# Side-chain requirements of a minibinder for a subtilase-type protease inhibitor

The target was a subtilase-type protease inhibitor from Micromonosporaceae, possibly a single domain of the full protein. Its binding site comprised valine-rich strands and their adjoining loops, with several arginines and prolines.

Target sequence: MYSIRRAGVLALSLCAATATLAAGSPAQAAPTPAPASSGRVVLSVFPAEVGDETPRVAVLRCDVDGGTHRLAKTACDELRAVDGDVAALADDEAICTREYRPVTAVAVGVWRGEPLTYRATFSNRCILLSATGNVFNF

Starting design, a helical minibinder of 82 residues: SEEEFARELERRVAAGDVDVLEDVAIAMLGPEVSQETRAEFGRRLAEYDDDDGDLSDEELVRRLQRAIERARRERARRRRQQ

Every structure and binding outcome described here was predicted by computation, and none was measured. Each mutant was built on and compared with the current lead, the best design up to that point. Residues belong to the binder unless assigned to the target.

## The central strands and flanking arginines

The first mutant, M28R/R72M, replaced a methionine lying against target V42, S44 and V106 and an arginine resting on target P55. Predicted stability was essentially unchanged, and the starting design remained the lead. R28 hydrogen-bonded to the backbone of target V42, perhaps offsetting lost packing, while M72 touched target P47 and P55.

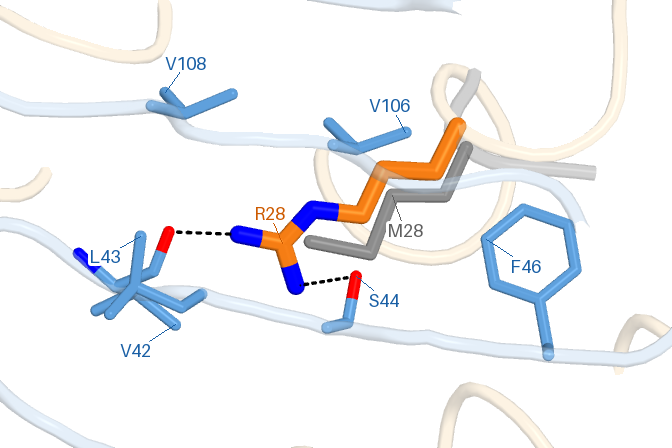
M28R beside target V42, S44 and V106, with the old side chain in gray, the new one in orange and target residues in blue. Each close-up shows one of several predicted models, with close polar atoms joined by dashes; some don't hold up in repeat predictions, and the text doesn't count them.

G30Y altered a loop glycine that only grazed target R119. It was predicted to stabilize the complex and was carried forward. The tyrosine made scarcely any contact either, so the interface did not explain the gain; replacing glycine may have restrained the loop.

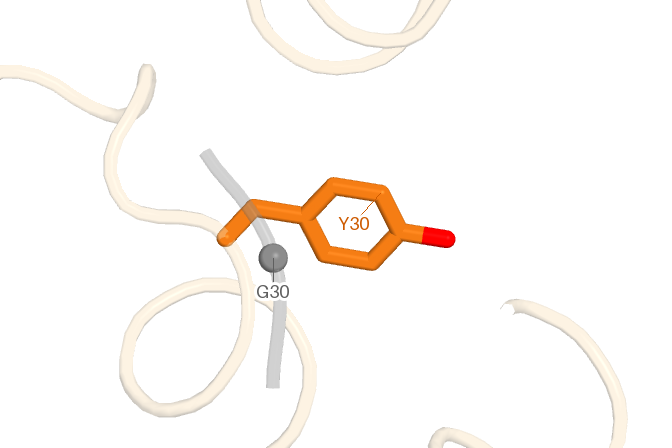
G30Y, with no target residue near enough to be drawn.

In helix 3, Y48D replaced a residue joined to target R40 by a backbone hydrogen bond. Expected binding stayed level, and the mutation was dropped. D48 had no persistent target contact, but neighboring D49 formed a salt bridge with target R40, possibly in compensation.

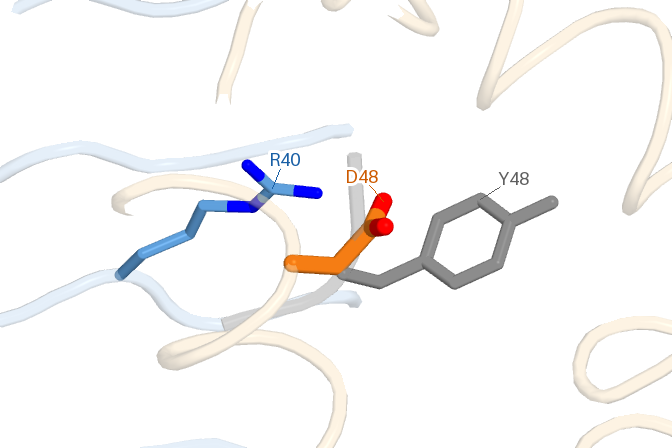
Y48D near target R40.

M28R/L45F changed two residues that lay against target V42, with L45 also making a backbone hydrogen bond to target R40. This mutant was expected to be a far weaker binder and was rejected. R28 again bonded to the backbone of target V42, and F45 kept the leucine's partners. Since M28R had been tolerated earlier, the larger ring may have crowded this patch, alone or together with the arginine.

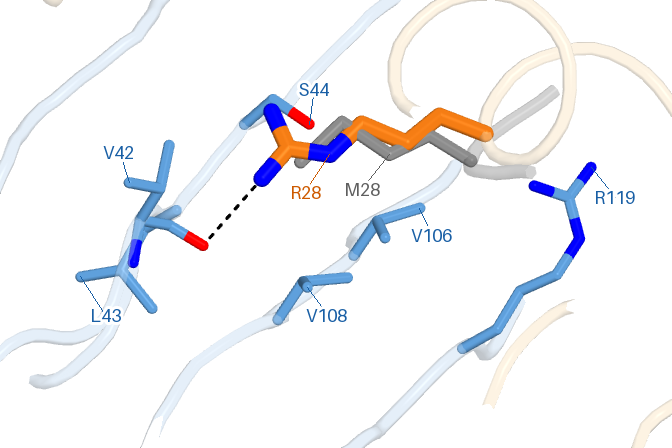
M28R among target V42, S44, V106 and R119.

A46R/D57Q replaced an alanine against target V110 and an aspartate that touched target V59 and formed a salt bridge with target R61. The pair was predicted to destabilize the complex severely and was discarded. R46 still met target V110, Q57 touched target R61 without the charge pairing, and L45 and Y48 lost their backbone hydrogen bonds to target R40. A bulky arginine might have displaced helix 3, although neither mutation was tested alone.

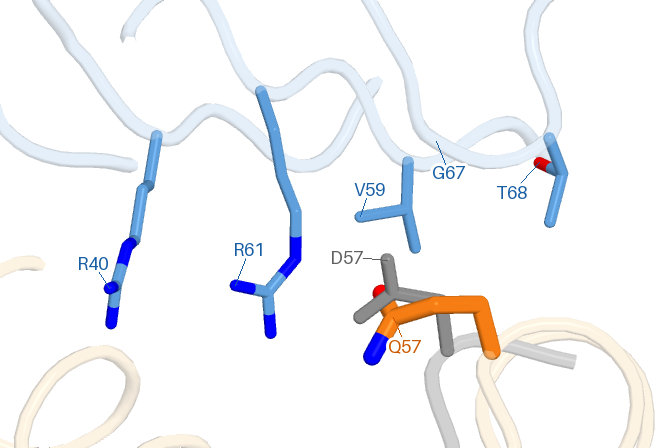
D57Q beside target V59, R61 and T68.

L29V/D49M shortened a leucine touching target F46 and replaced an aspartate with no lasting target contact. Expected to be a stronger binder, this mutant became the current lead. V29 gave up the phenylalanine contact but kept a backbone hydrogen bond to target R119. M49 lay along target R40, which gained a salt bridge from D50. Methionine suits the aliphatic stem of an arginine, but the gain could have come from either mutation.

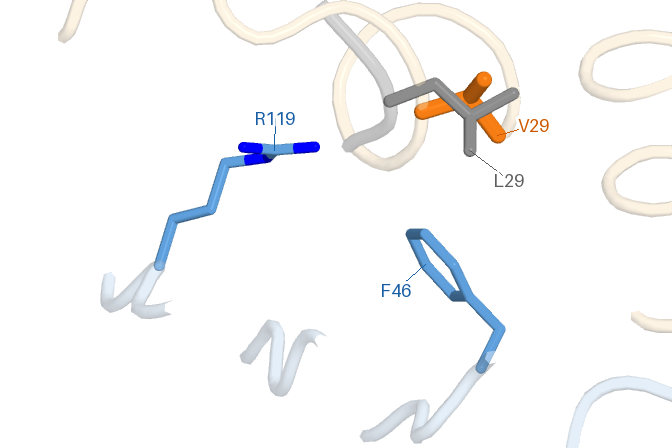
L29V with target F46 and R119.

## Helix 3 beside target P115 and T117

In R43M/A76G, the original residues rested on target P115 and V50, respectively. The modelled complex was about as stable as before, and neither change was kept. M43 reached target V110 as well as P115, whereas G76 nearly lost touch with target V50, so the packing changes may have cancelled.

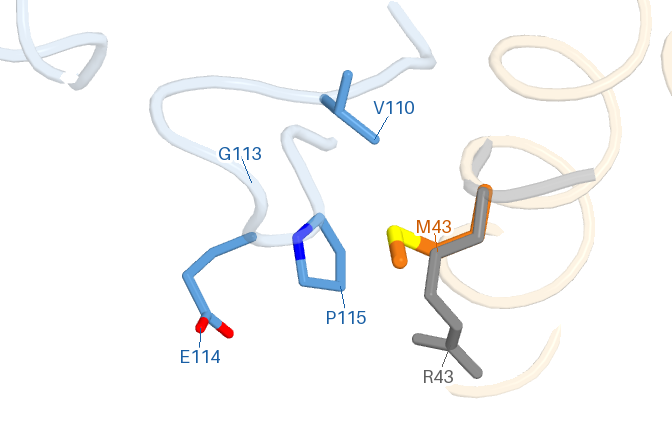
R43M near target V110 and P115.

R38N removed an arginine that contacted target T117 but placed its positive charge near target R119. No appreciable change in binding was predicted, and the lead stood. N38 retained the threonine contact, suggesting that relief of charge repulsion was insufficient by itself.

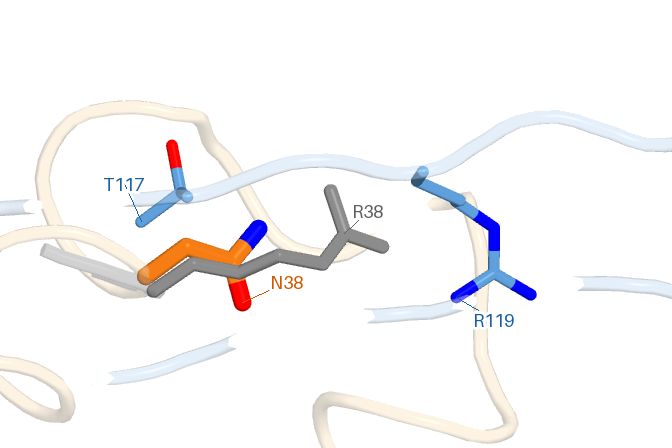
R38N beside target T117 and R119.

L9F/Q35E combined a helix 1 position lacking steady target contact with a glutamine that brushed target T117. The mutant was expected to bind much like the lead and was set aside. F9 remained unengaged, while E35 hydrogen-bonded to target T117 and R38 lost its packing there, plausibly an even exchange.

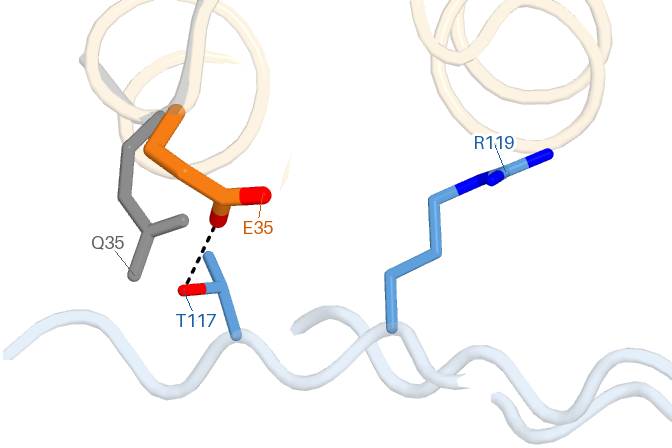
Q35E with target T117 and R119.

R38K/E69W replaced the arginine on target T117 and a glutamate on target P55. Predicted stability again held steady, leaving the lead in place. K38 only skimmed the target, and W69 stayed on the same proline, where its larger surface apparently brought no net benefit.

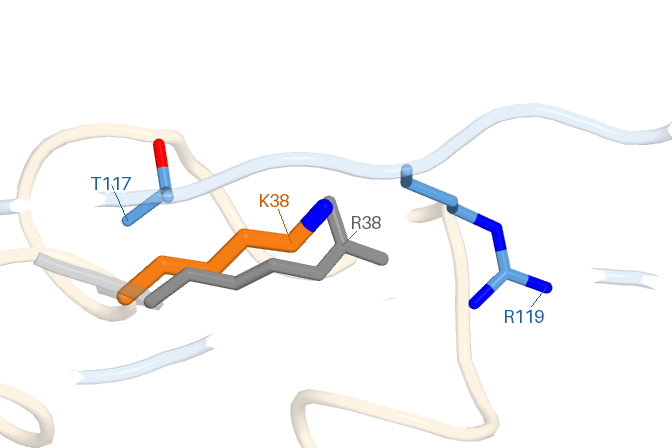
R38K near target T117 and R119.

## Helix 4 and the loop after helix 2

P31R/D57L replaced a loop proline against target R119 and the aspartate paired with target R61. It was predicted to destabilize the complex greatly and was rejected. The binder could not be placed reliably, so its new contacts were unknown. Loss of proline rigidity, repulsion from target R119 or a poorly fitting leucine could each have contributed.

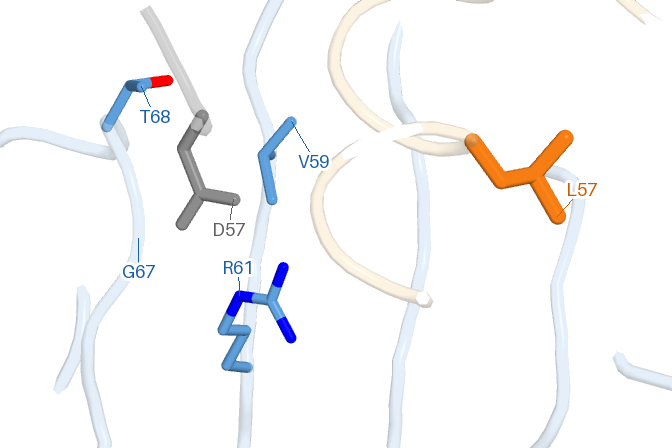
D57L, superimposed on the earlier design's pose, with target V59, R61 and T68.

V61I enlarged a valine nestled among target V57, A58, V59 and T68. The mutation was neutral for predicted binding and was not retained. Isoleucine touched the same residues, suggesting that the patch had room for an extra carbon but no need of it.

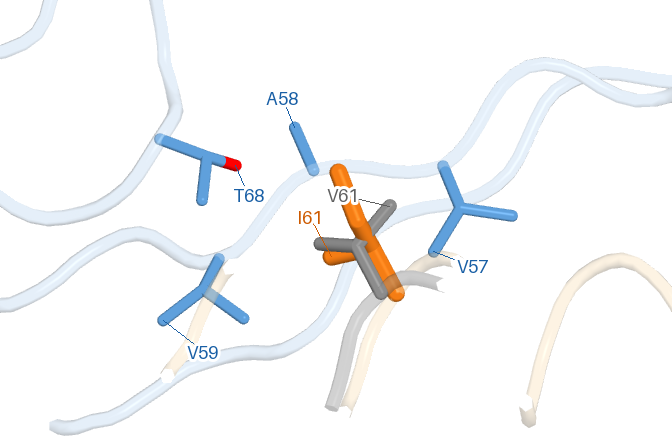
V61I among target V57, A58, V59 and T68.

## The face of helix 3

G42Y placed a ring where glycine had lightly touched target V108, G109 and V110. A weaker binder was expected, and glycine was kept. Y42 settled against target V108 and T117, but M28 lost its packing with target V42 and S44, and V29 its backbone hydrogen bond to target R119. The added bulk probably shifted helix 2 from its seat.

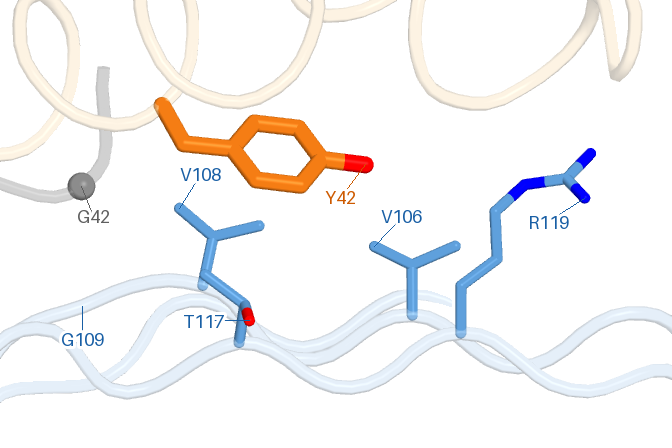
G42Y beside target V108, G109 and T117.

One helical turn away, A39Y replaced an alanine on target P115. This was predicted neither to stabilize nor to destabilize the complex, and the lead was unchanged. Y39 spanned target P115 and T117, so this position appeared roomier than position 42.

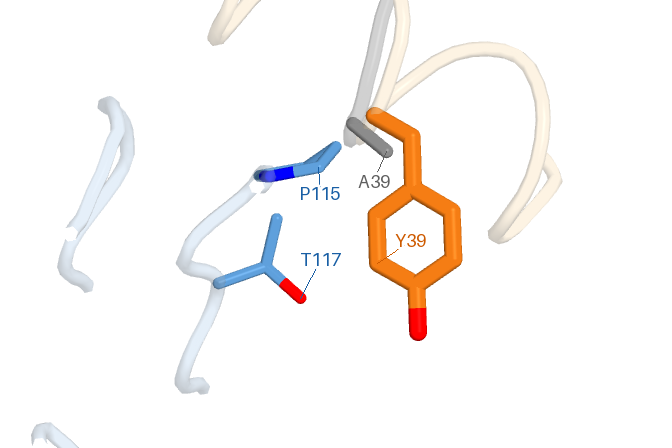
A39Y against target P115 and T117.

R38Y/F41L exchanged the arginine beside target T117 and R119, along with a phenylalanine that made no consistent target contact. The pair was predicted to stabilize the complex and entered the lead. Y38 lay against target V108 and T117 and hydrogen-bonded to the backbone of target A107 and Y118. Tyrosine may suit this site by combining a nonpolar ring with a hydroxyl able to reach backbone groups. L41 stayed off the interface, but could have contributed through the binder's internal packing.

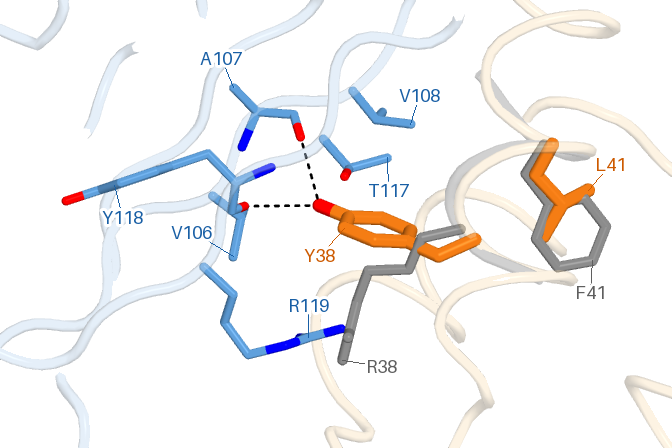
R38Y/F41L with target A107, V108, T117 and Y118.

## Helices 3 and 4 across the strands

M49D/V61A restored aspartate where methionine contacted target R40 and R61, and trimmed the valine on target V57, A58 and T68. Expected binding was comparable to that of the lead, which was retained. D49 disengaged, A61 made only glancing contacts, and D50 lost its salt bridge. Renewed backbone hydrogen bonds from L45 and Y48 to target R40 may have compensated.

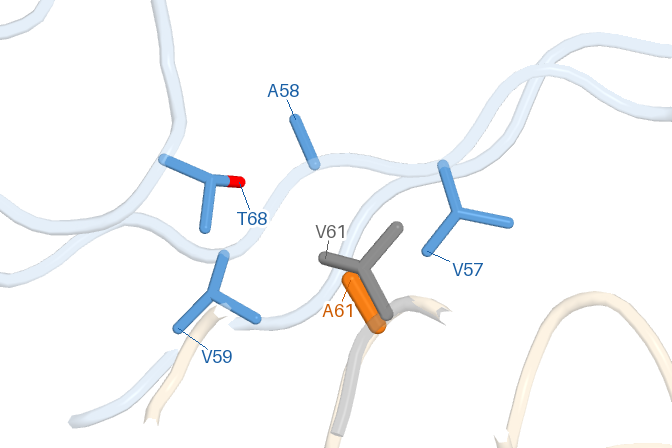
V61A near target V57, A58, V59 and T68.

Y38M/G42A removed the tyrosine bonded to target A107 and Y118 and added a methyl group to the glycine near target G109. Little change in stability was predicted, and the pair was not adopted. M38 kept only the contact with target T117, while A42 met target G109 and P115. Either this packing made up for the tyrosine, or its hydrogen bonds mattered less than the structure suggested.

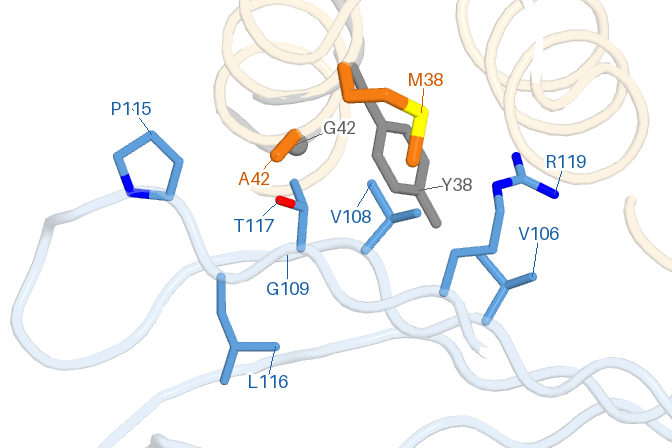
Y38M/G42A beside target V108, G109, P115 and T117.

D57A truncated the aspartate that touched target V59 and paired with target R61. The mutant was expected to be neither a stronger nor a weaker binder and was not kept. A57 only brushed target V59 and T68, so the salt bridge appeared dispensable here. The earlier losses involving position 57 therefore more likely arose from the accompanying mutations or from the larger glutamine and leucine side chains.

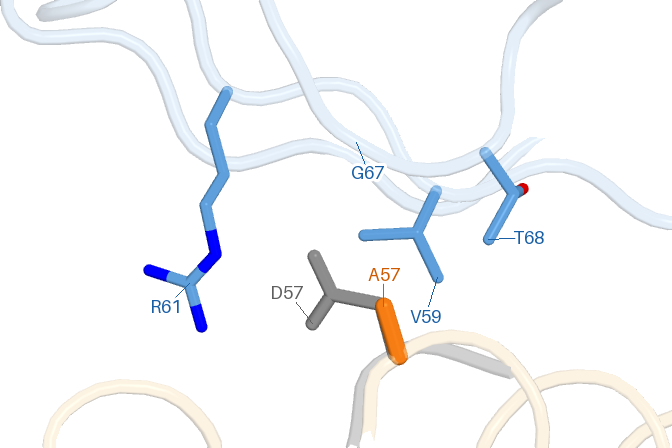
D57A with target V59, R61 and T68.

## The interface as a whole

The best design carried L29V/G30Y/R38Y/F41L/D49M. It was expected to be a far stronger binder than the starting design, and its interface was predicted with confidence.

Final sequence: SEEEFARELERRVAAGDVDVLEDVAIAMVYPEVSQETYAELGRRLAEYMDDDGDLSDEELVRRLQRAIERARRERARRRRQQ

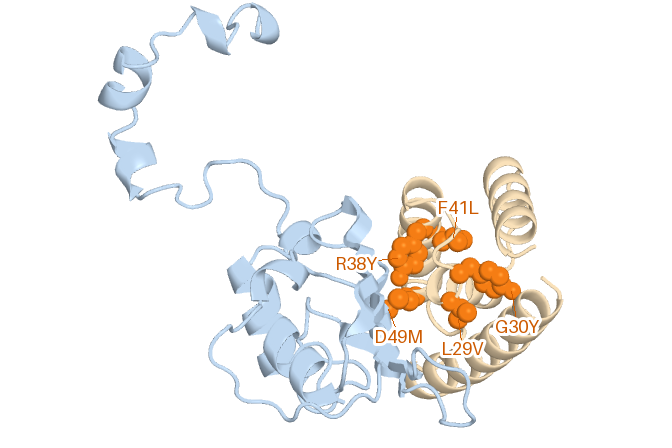
The final complex, with the target in pale blue, the binder in pale orange and side chains differing from the start as orange spheres.

The predictions favored a nonpolar face over the target's valines, supplied by M28, L45, A46, L60, V61 and L64, with I68 against target F46 and P55. Position 61 tolerated isoleucine and, in a paired mutant, alanine. Polar contacts surrounded this face: Q35 bonded to target T117, Q65 and R72 to the target's loop backbone, and D50 and D57 to target R40 and R61, although either salt bridge could be lost without evident cost.

Tyrosine at loop position 30 was the only predicted gain traced to a single mutation. Valine at 29 with methionine at 49, and tyrosine at 38 with leucine at 41, were favored as pairs. Position 42 appeared to need a small residue, glycine or possibly alanine. The predictions argued against a bulky ring there, and against the combinations M28R/L45F, A46R/D57Q and P31R/D57L, each of which added positive charge and bulk near a site already bearing several arginines.